Target, the ribonuclease P protein component from the Parcubacteria group: MLAKKYRLAKEKDFKKIIASGRSFFSPSFRLRYLATNLDFSRLAVIVSAKISKKATVRNRLKRQMREIIRLNLKQIKPGYDILVYFKNQALGKDYHELEQEFISALKKLRLV

Starting nanobody, numbered sequentially: QVQLQESGGGLVQAGGSLTLSCAVSGLTSDFTFIGWFRQAPGKEREFVAAILWIIGLKYYTDSVKGRFTISRDNAKNTVFLQMNSLKPEDTAVYYCAAKDGEDGGYSTNANQYDYWGQGTQVTVSS

Backbone model:
């Protein structure tokens, strides 16, 4: 479980990343990220009901991504807010595929 | 194609409440702002409130903060505007509108919204 310090949760912080962040697109998810003045990074995981109407499916994807984030957190460059939201193609991916895709995206953005 | 249909307008006494609904169809992206604008006779459309579909982030003009609440129901593809403590100056035609959130984010400028409903009349009597 991701510690509260590393969770992007406040409405004002979401509004900033939505207004001023940059987006990166990959097959299974979209990243939106914004530089901050913090000495750590914060992340949020979003699964839309359009991906699945079943809460069990959405919760499984959230748990998988949060675990991927938790295990790789020390590698993530500090000073960023990062919003991860899934696309339909994520439903066909296992944990390893999602992890590789996530780390590859962060490398391309120089966030790891 | 995005289509928007408002409902729930009517006549209400000052201090009363109304709930407006906006049925939304044809969204190609969850990264879409759905907004409410209003237009009084002889005036330009003015921003009231907006919600970002995917996250539920909410925005309000100052004159309605604390009185109006925007919300959405994912299962019904509907955005709501709960209007409480209504005043005569809230009288207007209320329009639902949609803007692609991928370009430029949030906006209070009606010209930035690409899709519009036909409007619903709200009349607040004293």
């Amino acid at each position: 479980m991701l510690a509260k310090k590393y969770r992007l949760a406040k409405e004002k912080d979401f509004k900033k990343i939505i207004a001023s962040g940059r987006s990166f697109f990959s097959p299974s998810f979209r990243l939106r990220y914004l530089a901050t003045n913090l000495d750590f990074s914060r992340l949020a995981v979003i699964v839309s009901a359009k991906i699945s109407k079943k809460a069990t499916v959405r919760n499984r994807l959230k748990r998988q991504m949060r675990e991927i984030i938790r295990l790789n957190l020390k590698q993530i460059k500090p000073g960023y807010d990062i919003l991860v939201y899934f696309k339909n193609q994520a439903l066909g991916k296992d944990y390893h595929e999602l992890e590789q895709e996530f780390i590859s995206a962060l490398k391309k953005l120089r966030l790891v | 194609q995005v289509q928007l249909q408002e409902s729930g307008g009517g006549l209400v006494q000052a201090g009363g409440s109304l709930t407006l609904s906006c049925a939304v169809s044809g969204l190609t992206s969850d990264f879409t702002f759905i907004g409410w604008f209003r237009q009084a006779p002889g005036k330009e459309r003015e921003f009231v409130a907006a919600i970002l579909w995917i996250i539920g982030l909410k925005y309000y003009t100052d004159s309605v903060k604390g009185r109006f609440t925007i919300s959405r129901d994912n299962a019904k593809n509907t955005v709501f505007l709960q209007m409480n403590s209504l005043k005569p100056e809230d009288t207007a035609v209320y329009y639902c509108a949609a803007k692609d959130g991928e370009d430029g984010g949030y906006s209070t400028n009606a010209n930035q919204y690409d899709y519009w409903g036909q409007g619903t009349q709200v009349t607040v009597s004293s």

All structures were predicted, and effects on binding were computed from them rather than measured.

## Step 1: CDR1 and CDR2

With p.Ser29Ile + p.Asp30Glu + p.Leu52Ile, predicted binding was much weaker, and no reliable pose emerged. Binder Asp30 had hydrogen-bonded to target Ser48 and paired with Lys50, while binder Leu52 lay against target Ile18. Even these conservative changes in length and branching may have spoiled the fit, though bulk at position 29 could also be responsible.

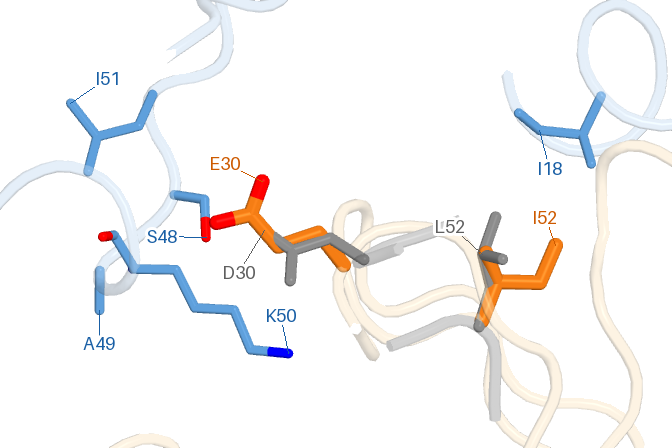
p.Asp30Glu + p.Leu52Ile on the earlier pose, with old side chains gray, new ones orange, and target residues, including Ile18, Ser48 and Lys50, blue. Dashes in these pictures mark polar contacts in a single prediction; only those that persist from model to model count as bonds in the text.

## Step 2: CDR1 and CDR3

The modelled interface improved with p.Phe31Asp + p.Thr32Val + p.Gly105Asn, which became the template. Binder position 31 traded aromatic packing on target Ile18, Arg32 and Tyr85 for a salt bridge to Arg30, previously the partner of binder Glu102. Where glycine had only grazed the target, Asn105 packed against Ile18 and Ala19 and hydrogen-bonded to the backbone of Ala19 and Gly21, as an amide can at a helix end. The binder's 101–102 backbone also engaged the arginines. Val32 made no lasting contact, and the individual contributions were not separated.

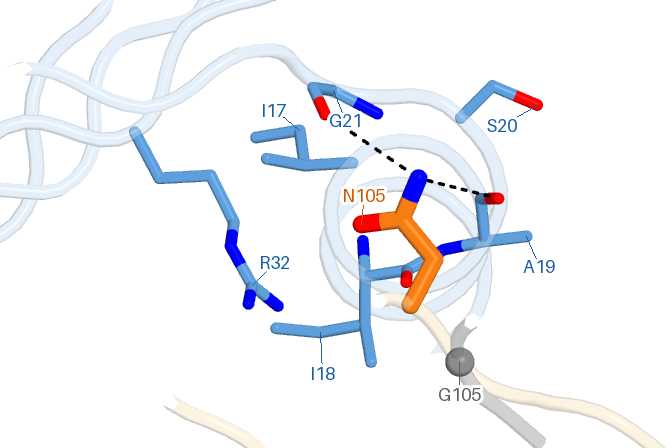
p.Gly105Asn beside target Ile18, Ala19, Gly21 and Arg32.

## Step 3: CDR1 and CDR3

For p.Phe33Leu + p.Tyr106Pro, the predicted effect was strongly negative, leaving no credible pose. Both original residues had rested on target Ile18, and Tyr106 also shared a main-chain hydrogen bond with it. Leucine offers less surface, and proline lacks an amide hydrogen and constrains the loop, so either could have hurt.

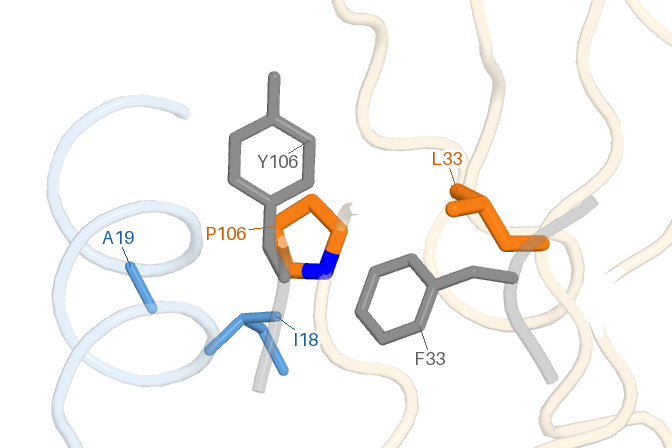
p.Phe33Leu + p.Tyr106Pro near target Ile18 and Ala19.

## Step 4: CDR1 and CDR3

After p.Ser29Tyr + p.Gly101Asp, the modelled interface deteriorated sharply and the binder could not be placed confidently. Ser29 had been peripheral, but the Gly101 backbone had bonded to target Arg30 and Arg32. That arrangement may favor glycine's flexibility, although the tyrosine cannot be cleared.

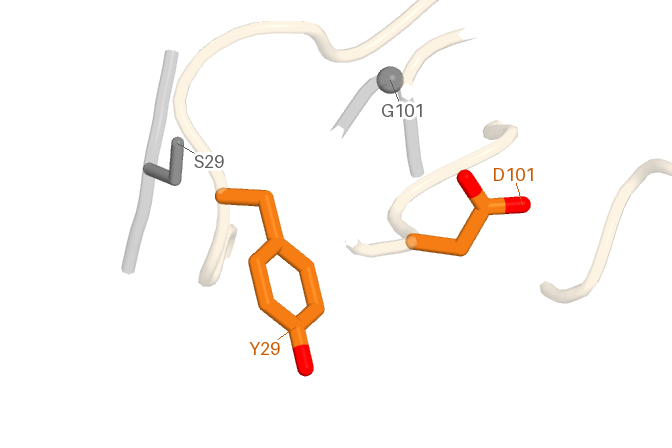
p.Ser29Tyr + p.Gly101Asp on the earlier pose, with no target residue close enough to draw.

## Step 5: CDR2 and CDR3

Predicted binding was weaker with p.Ile55Leu + p.Lys99Glu. Leu55 kept isoleucine's contact with target Ile46, and position 99 held no steady contact before or after. Despite gains elsewhere, the binder's 101–102 backbone lost its bonds to the arginines, suggesting that the charge reversal disturbed CDR3 indirectly.

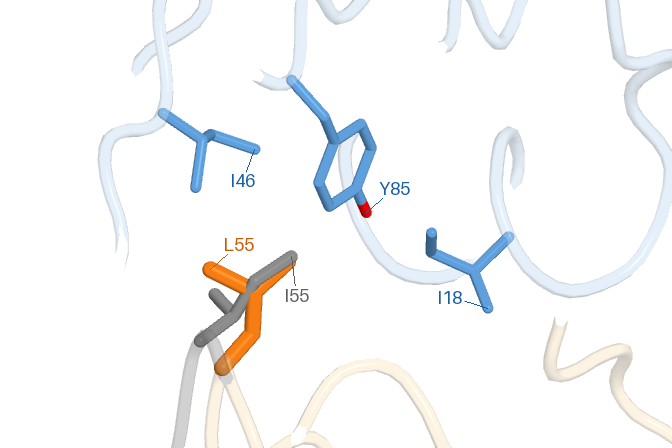
p.Ile55Leu among target Ile18, Ile46 and Tyr85.

## Step 6: CDR3

The pair p.Gly104Lys + p.Asn105Tyr had a large negative predicted effect. Position 104 lost its backbone bond to target Arg32, an unwelcoming neighbor for lysine. Tyr105 still touched target Ala19 but made neither of asparagine's hydrogen bonds, and binder Tyr106 lost its main-chain bond to target Ile18.

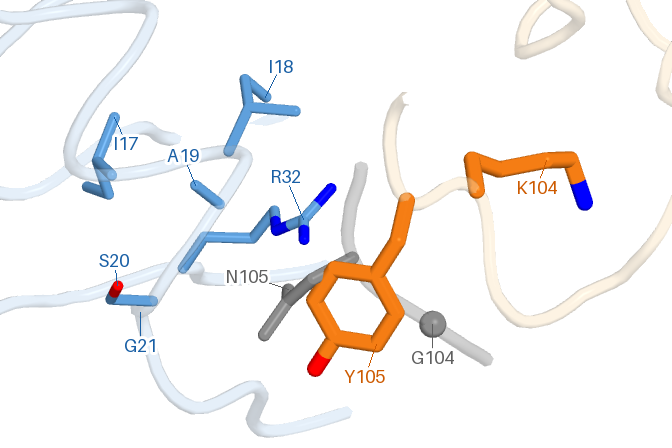
p.Gly104Lys + p.Asn105Tyr near target Ile18, Ala19, Gly21 and Arg32.

## Step 7: CDR3

With p.Asp103Glu + p.Asn105Gly, the modelled interface deteriorated. Position 103 gave up only a marginal contact with target Phe25, whereas glycine at 105 forfeited both hydrogen bonds and most of the packing. Binder residues 102 and 104 also lost backbone bonds to the arginines, consistent with Asn105 steadying the loop.

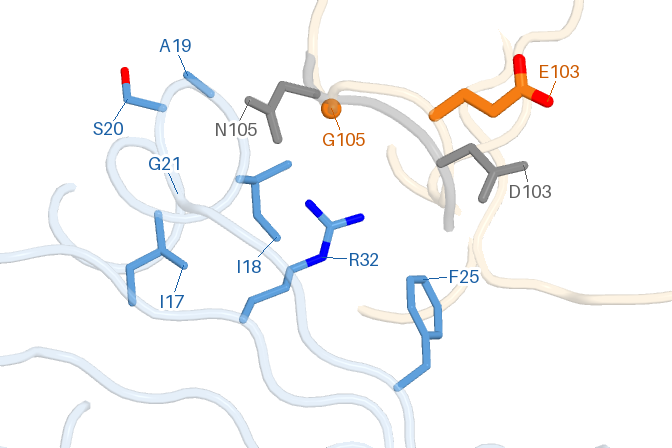
p.Asp103Glu + p.Asn105Gly with target Ala19, Gly21 and Phe25.

## Step 8: Across the CDRs

The combination p.Ser29Gly + p.Leu52Tyr + p.Gly101Ile gave weaker predicted binding. Gly29 made no stable contact, while Tyr52 stayed on target Ile18 and added a hydrogen bond to Tyr85. Ile101 also packed on Ile18, but backbone bonds vanished at binder positions 101, 102, 104 and 106, probably outweighing those gains.

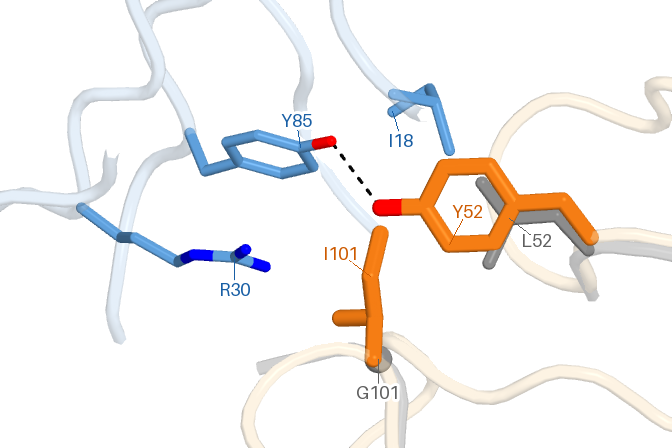
p.Leu52Tyr + p.Gly101Ile near target Ile18, Arg30 and Tyr85.

## Step 9: CDR2 and CDR3

Predicted binding was essentially unchanged by p.Ile55Leu + p.Gly101Asn + p.Asn111Ser, so the template stayed. Leu55 reached target Ile18 as well as Ile46. Asn101 kept the backbone bond to target Arg30 and bonded to Arg32 through its side chain, while binder Glu102 lost its backbone bond. Position 111 remained off the interface. Gains and losses may have cancelled.

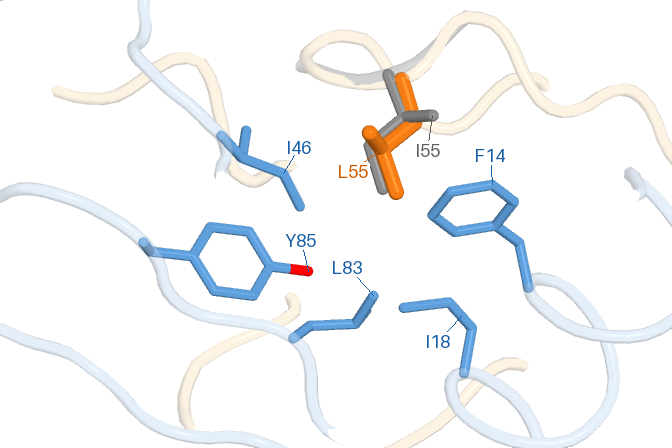
p.Ile55Leu beside target Phe14, Ile18 and Ile46.

## Step 10: CDR3

The predicted effect of p.Gly101Leu + p.Gly104Asp was negative. Both positions kept their backbone bonds to the target's arginines, and neighboring residues gained contacts, so the contacts did not explain the result. Replacing two glycines may have strained the loop.

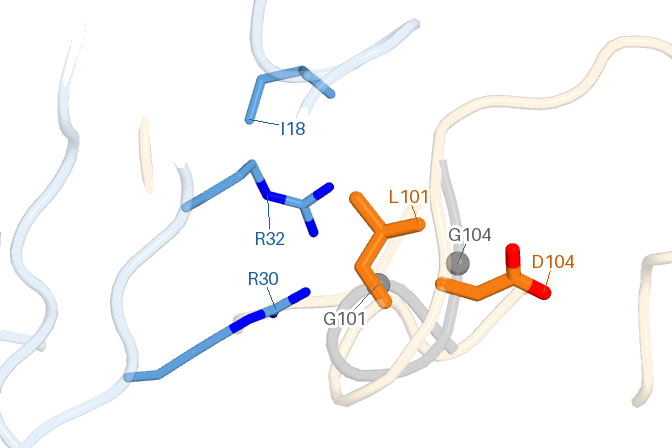
p.Gly101Leu + p.Gly104Asp near target Ile18, Arg30 and Arg32.

## Step 11: CDR1 and CDR2

With p.Ser29Ile + p.Ile54Glu, predicted binding became far weaker and the pose uncertain. Binder Ile54 had nestled against target Ile46, Ser48 and Tyr85, a largely nonpolar spot where burying a carboxylate should be costly. However, Ile29 was also present in step 1 and remained a suspect.

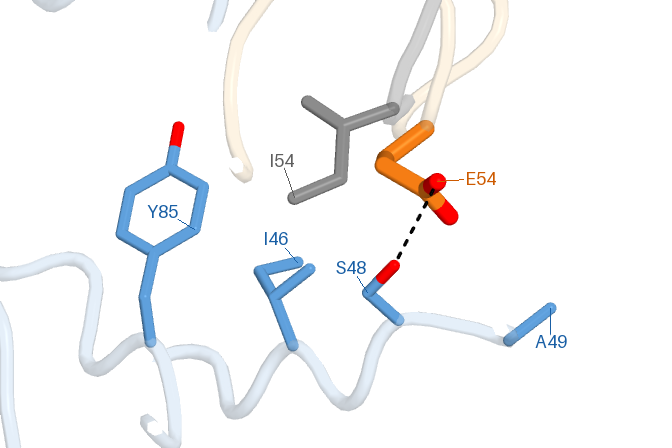
p.Ile54Glu against target Ile46, Ser48 and Tyr85.

## Step 12: CDR1 and CDR3

The modelled interface deteriorated severely with p.Asp30Tyr + p.Asn105Asp, yielding no dependable pose. Tyrosine removed the small acid beside target Ser48 and Lys50. Aspartate at 105 kept asparagine's shape but could not donate hydrogen bonds, presumably needed for the backbone of target Ala19 and Gly21.

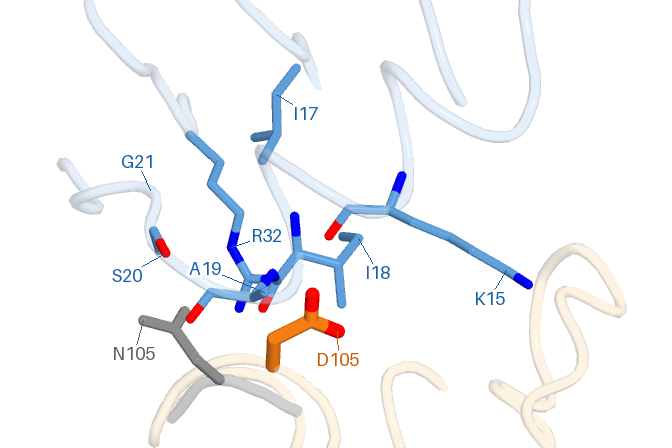
p.Asn105Asp on the earlier pose, near target Ile18, Ala19 and Gly21.

## Step 13: CDR2 and CDR3

Much weaker predicted binding followed p.Ile55Gly + p.Leu57Arg + p.Asp103Asn, without a trustworthy pose. Glycine removed the side chain that had covered target Ile46. Arginine put a positive charge where leucine had packed on target Phe14 and Lys15, along a lysine-rich helix. Both seemed likelier causes than the change at peripheral position 103.

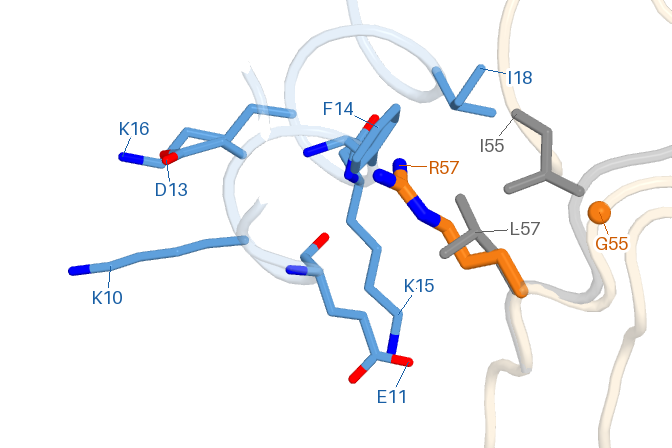
p.Ile55Gly + p.Leu57Arg on the earlier pose, near target Phe14, Lys15 and Ile18.

## Step 14: CDR2 and CDR3

For p.Ile55Leu + p.Tyr106Gln, the predicted effect was positive, and both entered the template. Leu55 again spanned target Ile18 and Ile46. Gln106 lost tyrosine's contacts, but binder Gly104 took over the main-chain bond to Ile18, and Glu102 regained its salt bridge to target Arg30 as several backbone bonds to the arginines disappeared. Leucine's wider reach plausibly helped, though it had brought no net gain alongside other substitutions.

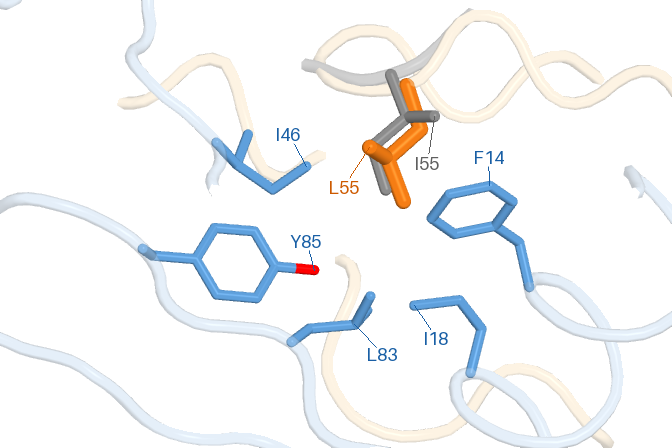
p.Ile55Leu with target Phe14, Ile18, Ile46 and Tyr85.

## Step 15: CDR3

Predicted binding was stronger with p.Gly104Ser + p.Gln106Tyr, giving a new template. The restored Tyr106 recovered its main-chain bond to target Ile18, and the Ser104 backbone bonded to Arg32 instead. Binder Glu102 exchanged its salt bridge for packing and a backbone bond on target Arg30, while Asp103 settled on Phe25. Glutamine had evidently been dispensable.

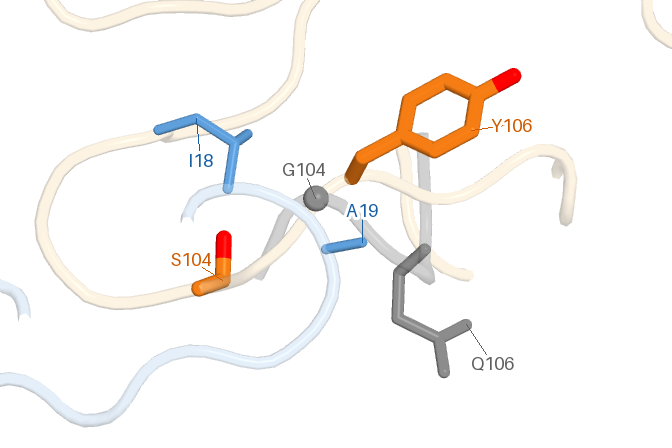
p.Gly104Ser + p.Gln106Tyr near target Ile18 and Ala19, with the old binder laid onto the new pose.

## Step 16: CDR2 and CDR3

With p.Trp53Val + p.Asp103Thr, the modelled interface improved, and both were kept. Neither residue at 53 steadily touched the target, and Thr103 packed on target Phe25 as aspartate had. A neutral, methyl-bearing side chain may suit that ring better, but the contacts left the gain unexplained.

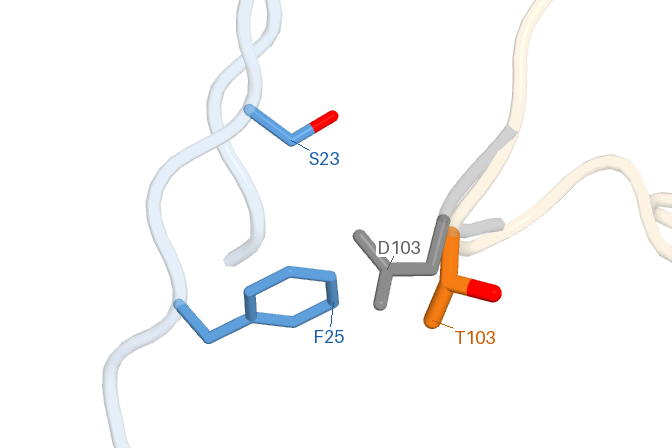
p.Asp103Thr beside target Ser23 and Phe25.

## The resulting design

The best design came from step 16, with a confidently modelled interface and far stronger predicted binding than the start. It carried p.Phe31Asp + p.Thr32Val + p.Trp53Val + p.Ile55Leu + p.Asp103Thr + p.Gly104Ser + p.Gly105Asn.

Final sequence: QVQLQESGGGLVQAGGSLTLSCAVSGLTSDDVFIGWFRQAPGKEREFVAAILVILGLKYYTDSVKGRFTISRDNAKNTVFLQMNSLKPEDTAVYYCAAKDGETSNYSTNANQYDYWGQGTQVTVSS

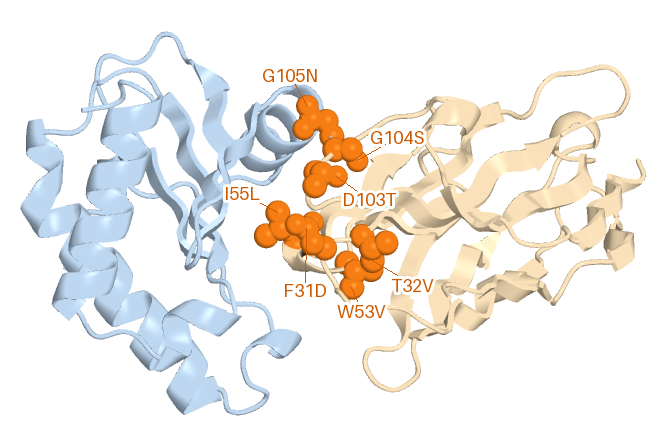
The final complex, with the target pale blue, the binder pale orange and substituted side chains as orange spheres.

## What this target wants

Because substitutions always came in groups, preferences at single positions are inferences. The predictions favor nonpolar cover for the target's helix and adjoining sheet: binder Phe33, Leu52, Leu55 and Tyr106 around target Ile18, Ile54 against Ile46 and Tyr85, and Leu57 against Phe14 and Lys15. At the edge, they favor short acids, with binder Asp30 beside target Ser48 and Lys50, and Asp31 paired with Arg30.

In CDR3, they favor a backbone free to bond with target Arg30, Arg32 and Ile18, with small residues at binder positions 101 and 104, threonine at 103 against target Phe25, and asparagine at 105 for the backbone of target Ala19 and Gly21. They argue against charges at binder 54 or 57, bulk at 29, 101 or 104, and proline at 106. Although the target is basic, most variants that added an acid fared worse, so a carboxylate seems useful only where it has a well-placed partner.